# Substitutions in a nanobody against a Planctomycetota nucleotidyltransferase domain

The target was a nucleotidyltransferase domain-containing protein from a Planctomycetota bacterium.

Target sequence: MNERSLRAIARKYRLDAVVLFGSRARGDAKPGSDFDVCVSAPRLRGNEAELAGDLIETLGEDVDLCLLERIGPSLLLSVALEGKLLWGRRDRFDRMRLSALRQWQDSRKYVEAVSAYLDRNAG

Starting nanobody sequence: QVQLVESGGGLVQPGGSLRLSCAASGFTISSRAVSWVRQAPGEGFEWVSSIFPGGTVLDGDSAKGRFTTSRDDAKNTLYLQMSNLQPEDTGVYYCATVSYSKRHGIKFSWGQGTQVTVSS

Folding the sequences together gives this model.
Amino acid sequence: MNERSLRAIARKYRLDAVVLFGSRARGDAKPGSDFDVCVSAPRLRGNEAELAGDLIETLGEDVDLCLLERIGPSLLLSVALEGKLLWGRRDRFDRMRLSALRQWQDSRKYVEAVSAYLDRNAG
Amino acid sequence: QVQLVESGGGLVQPGGSLRLSCAASGFTISSRAVSWVRQAPGEGFEWVSSIFPGGTVLDGDSAKGRFTTSRDDAKNTLYLQMSNLQPEDTGVYYCATVSYSKRHGIKFSWGQGTQVTVSS
């Protein structure tokens, strides 16, 4: 991965942030695994496929792209907890993290999944 | 297989202190964000704090000024030092970690929890 190329992509699409998450961010990815990438792109207008293509070229593997402005609270929580900021303002990323974490109890899907797990393991 | 085991809960008087532990196995505790969450009787979960691989801690509103989250990498263990406990802090405390993959979606790993009761 070339840091200059990532910066050029962020400028080309006016991205506010590029965040890696999933197995590549955790460090447990198998060879050939996709990159899970979430971007903050408030000014992106129909260019998602072009952006994904540029990211694939830079990262060398397929990219699962999501937009921070469009994902639901459960996926946003995953990005907040395991995301690595590849490009963007640290303070904006930290505010997004706090917002997602503070809404932990408000995520019905996430709460329901946790409750089901605890019921199965309450022996 | 990821496992998390909480301990250190108990009954304390208002204003008291407790130290909770979360022993991790199946992963290196410094390789992922690990969180403390709690659930009061009849309520949903509340995020308490998270510690990230680099050691940065983010605190929820309930933790600020009263609780300290730390990690002992050699023991693969997460801690929550609680002080000035109040009845509103009563609940089951869990440590949790999350992982995302496209194939499996969002997966949570939780312990069984440890009960904290703050009562006169």
């Amino acid at each position: 991965m070339n840091e200059r190329s990532l910066r050029a992509i962020a400028r080309k699409y006016r991205l506010d942030a590029v965040v890696l998450f999933g197995s590549r961010a955790r460090g447990d990815a198998k060879p050939g695994s996709d990159f899970d990438v979430c971007v903050s792109a408030p000014r992106l207008r129909g260019n998602e496929a072009e952006l994904a293509g540029d990211l694939i070229e830079t990262l060398g593997e397929d990219v699962d792209l999501c937009l921070l402005e469009r994902i639901g609270p459960s996926l946003l929580l995953s990005v907040a907890l395991e995301g690595k900021l590849l490009w963007g303002r640290r303070d904006r990323f930290d505010r997004m993290r706090l917002s997602a974490l503070r809404q932990w109890q408000d995520s019905r899907k996430y709460v329901e999944a946790v409750s089901a797990y605890l019921d199965r393991n309450a022996g | 297989q990821v496992q998390l085991v909480e301990s250190g809960g108990g009954l304390v008087q208002p204003g008291g202190s407790l130290r909770l532990s979360c022993a991790a196995s199946g992963f290196t505790i410094s390789s992922r964000a690990v969180s403390w969450v709690r659930q009061a009787p009849g309520e949903g979960f509340e995020w308490v704090s998270s510690i990230f691989p680099g050691g940065t801690v983010l605190d929820g509103d309930s933790a600020k000024g009263r609780f300290t989250t730390s990690r002992d990498d050699a023991k693969n263990t997460l801690y929550l030092q609680m002080s000035n406990l109040q009845p509103e802090d009563t609940g089951v405390y869990y440590c949790a970690t999350v992982s995302y993959s496209k194939r499996h979606g969002i997966k949570f790993s939780w312990g069984q929890g440890t009960q904290v009761t703050v009562s006169s």

All structures and effects on binding were predicted computationally, and none was measured.

## Round 1: F52Q, S99N, Y100R and K102H

The predicted effect of F52Q, S99N, Y100R and K102H was strongly negative, so the starting design remained the baseline. Originally, binder Phe52 lay against target Leu81 and Arg97, Ser99 against target Arg26, and Tyr100 against target Phe21, Asp36 and Leu75, while Lys102 formed a salt bridge with target Asp64. The variant could not be placed reliably, leaving lost aromatic packing and charge pairing as possible causes.

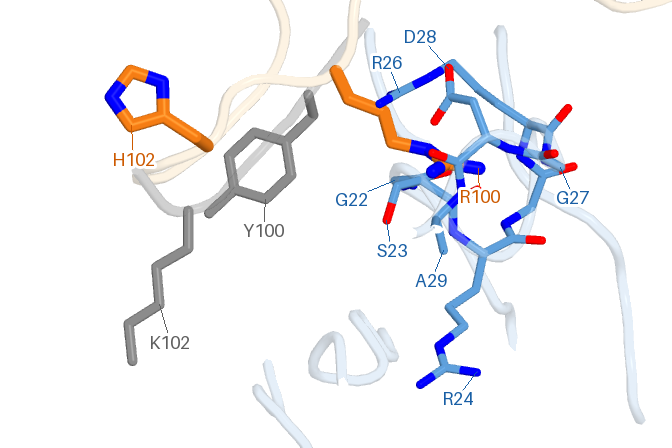
Y100R and K102H overlaid on the earlier pose near target Arg26 and Asp28, with old side chains gray, new ones orange and target residues blue. In every panel, a dashed line is a polar contact in that particular model; some don't hold up in repeat predictions, and the text doesn't count them.

## Round 2: Y100M and I106H

Y100M with I106H also had a large negative predicted effect, and the baseline stood. Binder Tyr100 and Ile106 had both touched target Leu75. No dependable complex emerged, but flexible methionine may have been a poor replacement for the flat tyrosine ring.

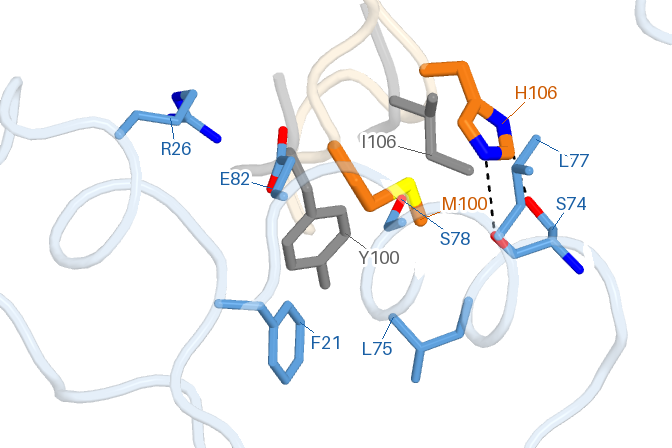
Y100M and I106H beside target Phe21, Ser74 and Leu75.

## Round 3: V98L and I106S

For V98L and I106S, the predicted effect was positive, and both entered the baseline. Binder Val98 had touched only target Leu81, whereas the longer leucine also reached Ser78 and Glu82. Binder Ser106 gave up isoleucine's contact with target Leu75 but hydrogen-bonded to Ser78 and the Ser74 backbone, suggesting that a small hydroxyl group suited this polar part of the helix. Binder Glu46 also gained contact with target Gln105. Neither substitution was tested alone.

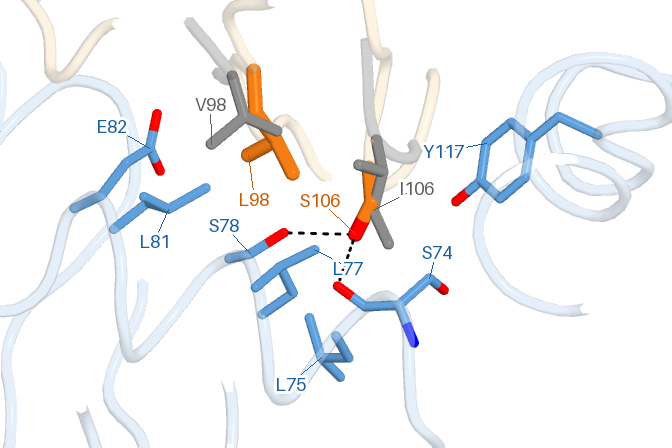
I106S and V98L with target Ser74, Ser78, Leu81 and Glu82.

## Round 4: L98A and Y100T

L98A and Y100T were discarded after a strongly negative predicted effect. Binder Leu98 and Tyr100 had both rested against target Ser78, with the tyrosine extending to Phe21 and Gly22. Shortening both plausibly left this surface poorly filled, although the variant's placement was uncertain.

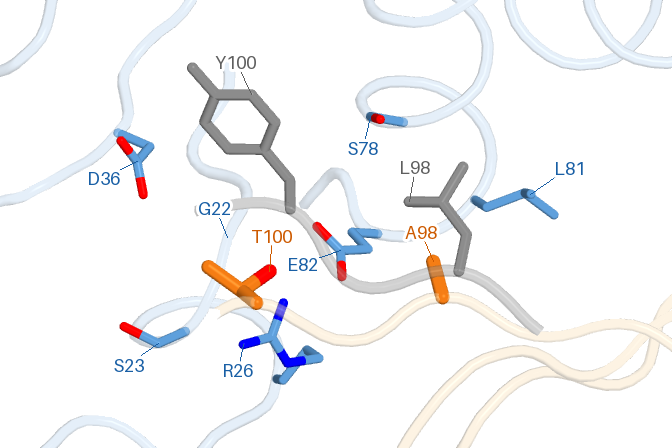
Y100T and L98A superimposed on the earlier pose, with target Gly22, Asp36 and Leu81.

## Round 5: R32S and K102N

Combining R32S and K102N gave a strongly negative predicted effect, leaving the baseline unchanged. Binder Arg32 had lain against target Arg26 despite their like charges, and binder Lys102 had paired with target Asp64. Losing those contacts may have outweighed any relief from repulsion, but there was no trustworthy structure to check.

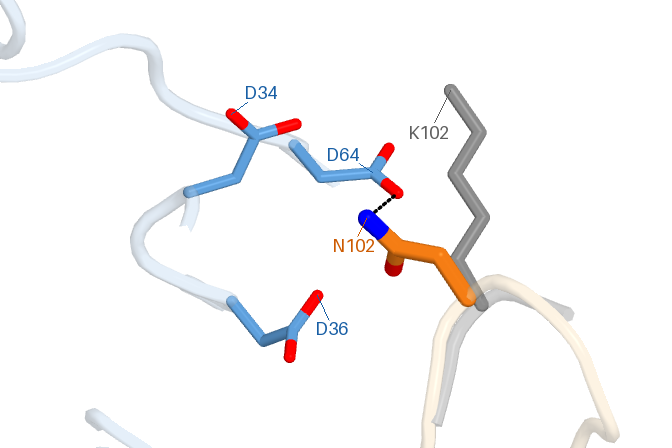
K102N near target Asp34, Asp36 and Asp64.

## Round 6: A33L and L98K

With A33L and L98K, the predicted effect was large and negative, and neither was kept. Binder Ala33 and Leu98 had shared target Leu81. The new arrangement was unresolved; added bulk or a partly buried charge might have disturbed this nonpolar contact.

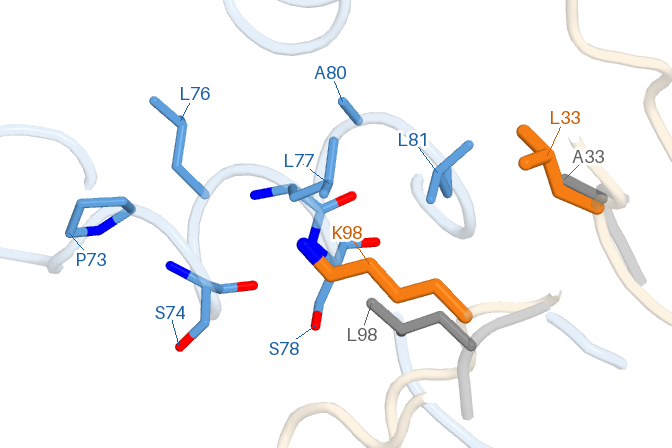
L98K and A33L laid over the earlier pose, beside target Leu77, Ser78 and Leu81.

## Round 7: R32K, A33M, L98F and S99A

R32K, A33M, L98F and S99A produced a strongly negative predicted effect and were dropped. Binder Arg32 and Ser99 had contacted target Arg26, and binder positions 33 and 98, beside target Leu81, again received larger residues. Crowding was a possible explanation, though no reliable binding geometry was obtained.

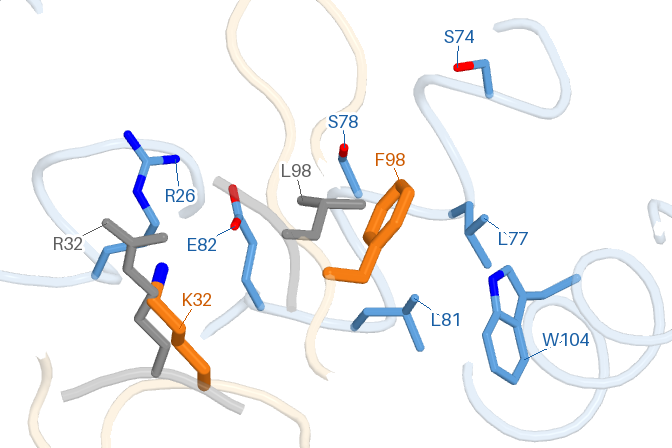
L98F and R32K with target Arg26, Leu77 and Leu81.

## Round 8: P53H, G54D, S99E and K102R

P53H, G54D, S99E and K102R had a positive predicted effect and were carried forward. Binder Pro53 and Gly54 had made no consistent contact, whereas His53 met target Lys84 and Asp54 formed a salt bridge with target Arg90. Binder Glu99 added a salt bridge to the existing contact with target Arg26, despite the nearby negative charge of Asp28. Binder Arg102 preserved the pairing with target Asp64.

Better charge matching probably compensated for contacts lost elsewhere with target Gly22, Trp104 and Gln105, though no single substitution could be credited.

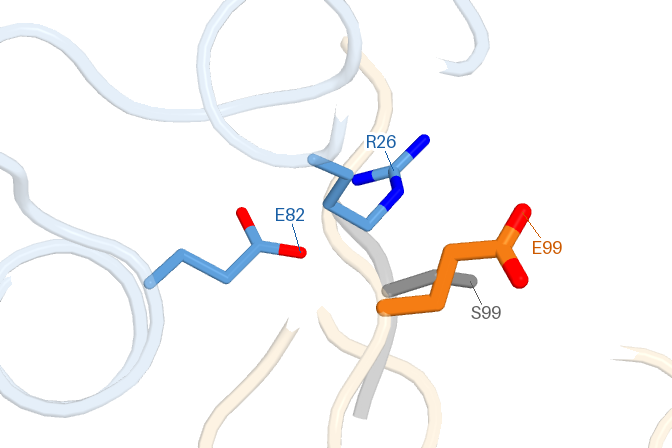
S99E beside target Arg26 and Glu82.

## Round 9: R32D and R102K

The predicted effect of R32D with R102K was strongly negative, so the baseline held. Binder Arg32 had lain against target Arg26 and formed a salt bridge with Asp28; aspartate lost the bridge and only grazed Arg26. Binder Leu98 also lost contact with target Glu82. Because binder Lys102 paired with target Asp34 and Asp64, and had served in earlier baselines, R32D seemed the likelier cause.

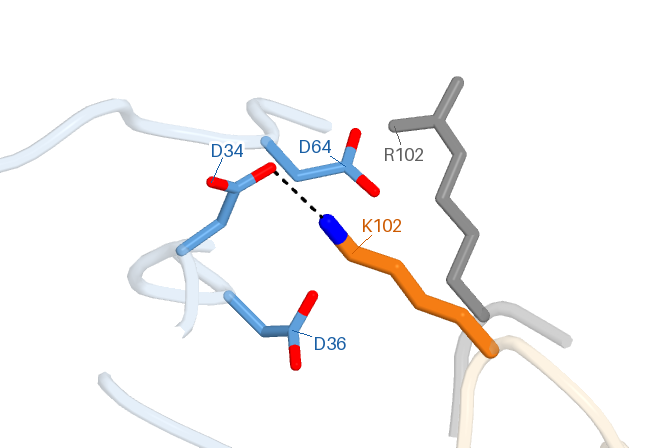
R102K with target Asp34, Asp36 and Asp64.

## Round 10: R32D and Y100N

Pairing R32D with Y100N likewise had a large negative predicted effect, and both were rejected. Binder Tyr100 had hydrogen-bonded through its backbone to target Arg26 and Glu82. Asparagine could in principle retain those bonds, but hardly the ring's packing. The variant had no convincing placement, and the charge reversal at binder position 32 may also have contributed.

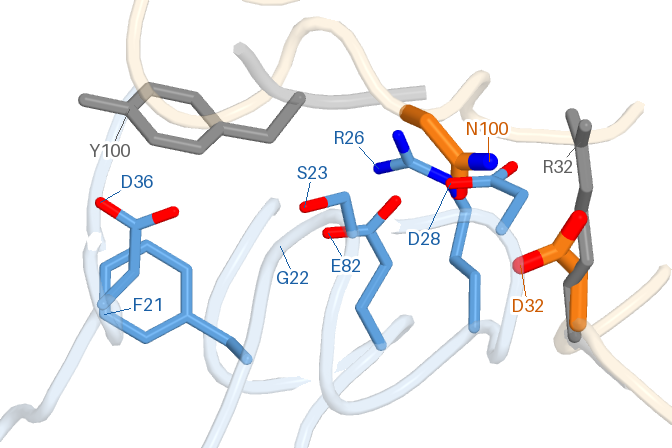
Y100N and R32D overlaid on the earlier pose, with target Phe21, Arg26 and Asp28.

## Round 11: S35F, H53L, D54Q and F108R

S35F, H53L, D54Q and F108R were not retained, their predicted effect being strongly negative. Binder Phe35 gained packing against target Leu81, and Leu53 reached target Glu82 as well as Lys84. However, binder Gln54 replaced the salt bridge to target Arg90 with a hydrogen bond. Arginine at binder position 108 kept target Trp104 but lost Leu77 and Leu81, and binder Leu98 and Ser106 also lost contacts along that helix. A charged side chain probably suited this hydrophobic patch poorly.

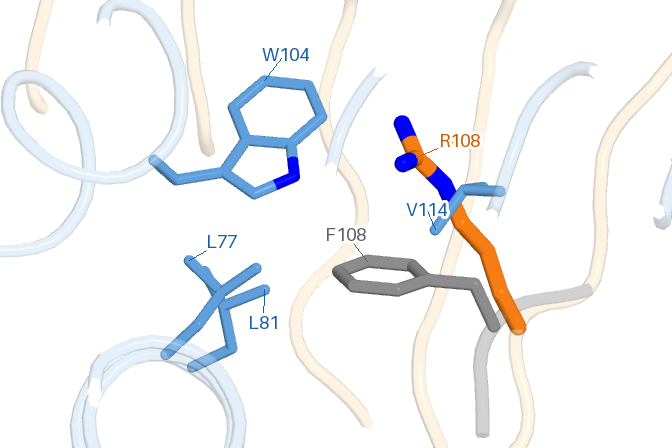
F108R among target Leu77, Leu81 and Trp104.

## Round 12: S31H, S35A, F52L and E99D

For S31H, S35A, F52L and E99D, the predicted effect was strongly negative, and the baseline stayed. Binder Ser31 and Ser35 had scarcely reached the target. Leucine may have covered target Leu81 and Arg97 less well than binder Phe52, and the shorter aspartate may have fallen short of target Arg26, but the complex was too uncertain to tell.

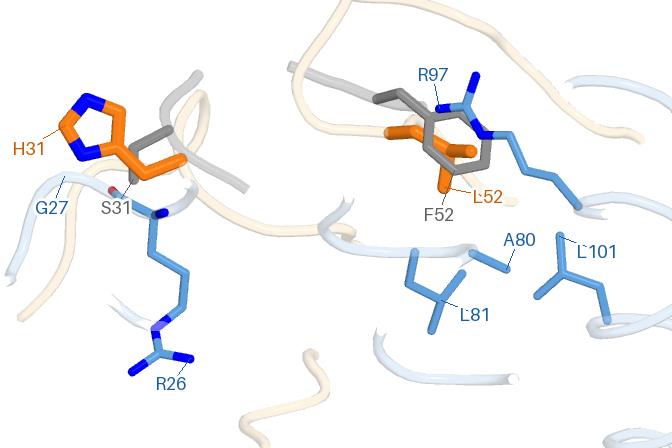
F52L and S31H with target Arg26, Leu81 and Arg97.

## Round 13: T56L and L98N

T56L and L98N gave a positive predicted effect and joined the baseline. Binder Leu56 exchanged threonine's hydrogen bond to target Arg90 for packing against Asp94. Binder Asn98 gave up target Leu77 and Glu82 but kept Leu81 and hydrogen-bonded to Ser78, suggesting that a polar group of roughly leucine's size fitted here. A backbone-to-backbone hydrogen bond appeared between binder Ala33 and target Leu81, while binder Ser106 stopped bonding to target Ser74. The substitutions' separate contributions remained unknown.

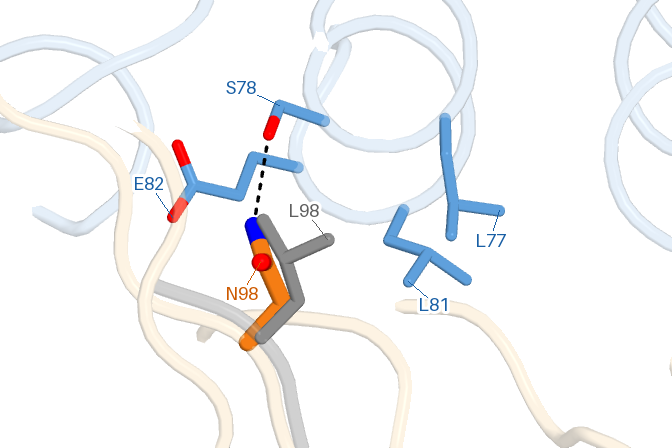
L98N beside target Leu77, Ser78, Leu81 and Glu82.

## Round 14: S31R, A33V, Y100L and F108N

Introducing S31R, A33V, Y100L and F108N had a large negative predicted effect, and none was adopted. The binder lost the Tyr100 ring beside target Phe21 and the Phe108 ring beside target Leu77, Leu81 and Trp104. Without a credible complex, lost packing could not be distinguished from crowding at target Leu81 or repulsion between binder Arg31 and target Arg26.

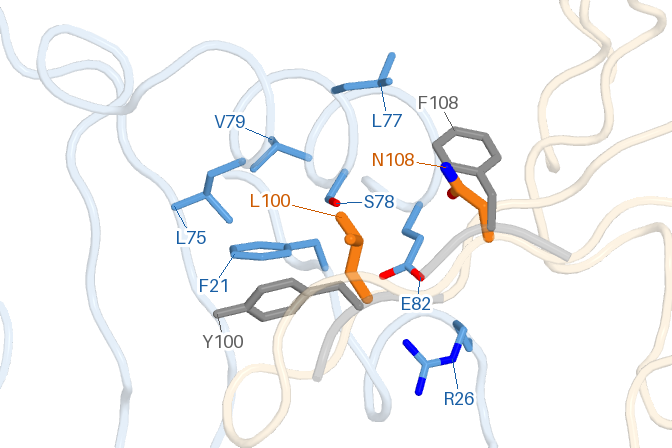
Y100L and F108N superimposed on the earlier pose, with target Phe21, Leu75 and Leu77.

## Round 15: A33I, L58Y, R102M and S106K

The predicted effect of A33I, L58Y, R102M and S106K was strongly negative, leaving the baseline intact. Methionine could not reproduce binder Arg102's salt bridges with target Asp34 and Asp64. The other substitutions enlarged binder Ala33 beside target Leu81, Leu58 beside target Arg97, Leu98 and Leu101, and Ser106 beside target Ser78. Lost charge or crowding could have been responsible, but the variant's orientation remained unclear.

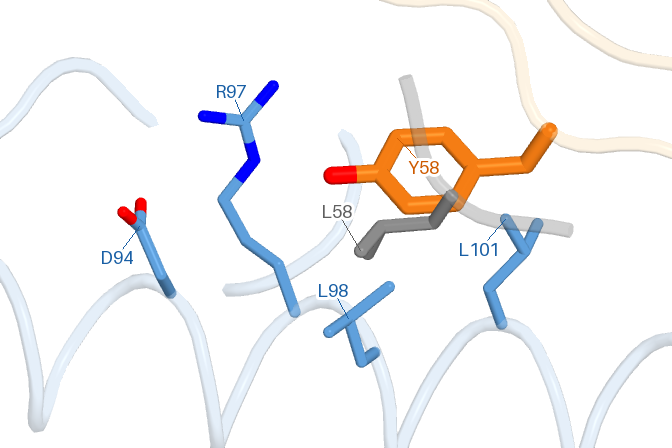
L58Y near target Arg97, Leu98 and Leu101.

## Round 16: R32Q, F52Y, S106V and F108E

R32Q, F52Y, S106V and F108E had a strongly negative predicted effect and were set aside. On the binder, Gln32 lost the salt bridge to target Asp28, Tyr52 lost contact with target Leu101, and Val106 touched target Ser74 instead of bonding to Ser78. Binder Glu108 hydrogen-bonded to target Trp104 and paired with target Arg108, but left Leu77 and Leu81. The new polar contacts apparently did not offset the combined losses.

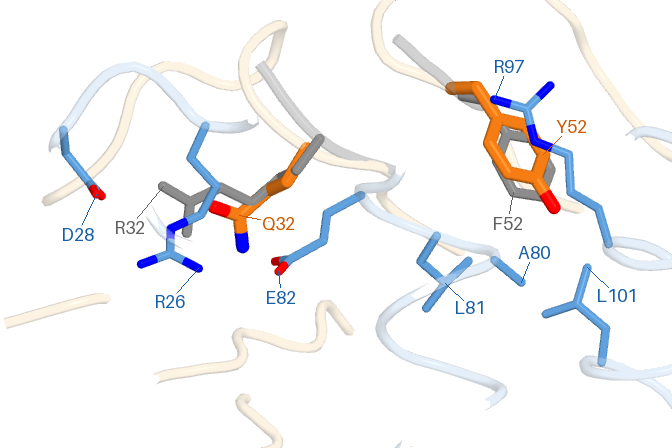
F52Y and R32Q with target Arg26, Asp28, Leu81 and Arg97.

## The resulting design

The best design came from round 13 and carried P53H, G54D, T56L, V98N, S99E, K102R and I106S. Relative to the start, the predicted effect was strongly positive, and the interface was modelled with confidence.

Final sequence: QVQLVESGGGLVQPGGSLRLSCAASGFTISSRAVSWVRQAPGEGFEWVSSIFHDGLVLDGDSAKGRFTTSRDDAKNTLYLQMSNLQPEDTGVYYCATNEYSRRHGSKFSWGQGTQVTVSS

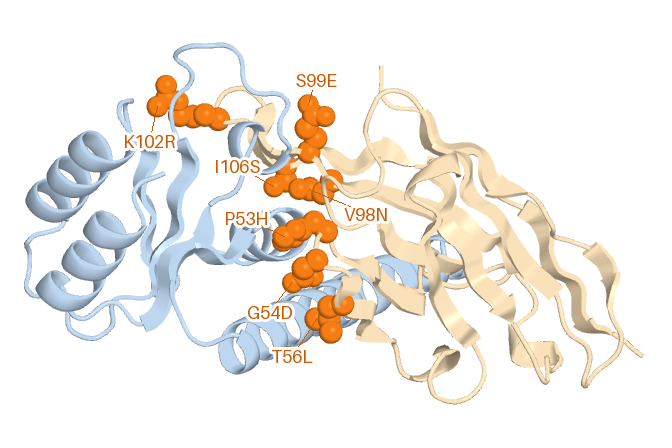
The whole final complex, with the target pale blue, the binder pale orange and side chains differing from the start as orange spheres.

## What the predictions favored

Since substitutions always came in groups, preferences at single positions remained inferences. The predictions favored aromatic binder residues on hydrophobic surfaces: Tyr100 against target Phe21 and Leu75, Phe52 against target Leu81 and Leu101, and Phe108 against target Leu77, Leu81 and Trp104. The binder's unvaried Val37, Trp47 and Trp110 also surrounded target Trp104.

Around this core, they favored complementary charges, with binder Arg32 facing target Asp28, Asp54 facing target Arg90 and Arg97, Glu99 facing target Arg26, and binder Arg102 facing target Asp34 and Asp64. Near target Ser78 and Leu81, the preferred binder residues were a small Ala33, a medium-sized Asn98 or Leu98, and a hydrogen-bonding Ser106. The changes to avoid, on these predictions, were replacing the aromatic residues at binder positions 52, 100 and 108, removing positive charge at 32 or 102, and enlarging Ala33.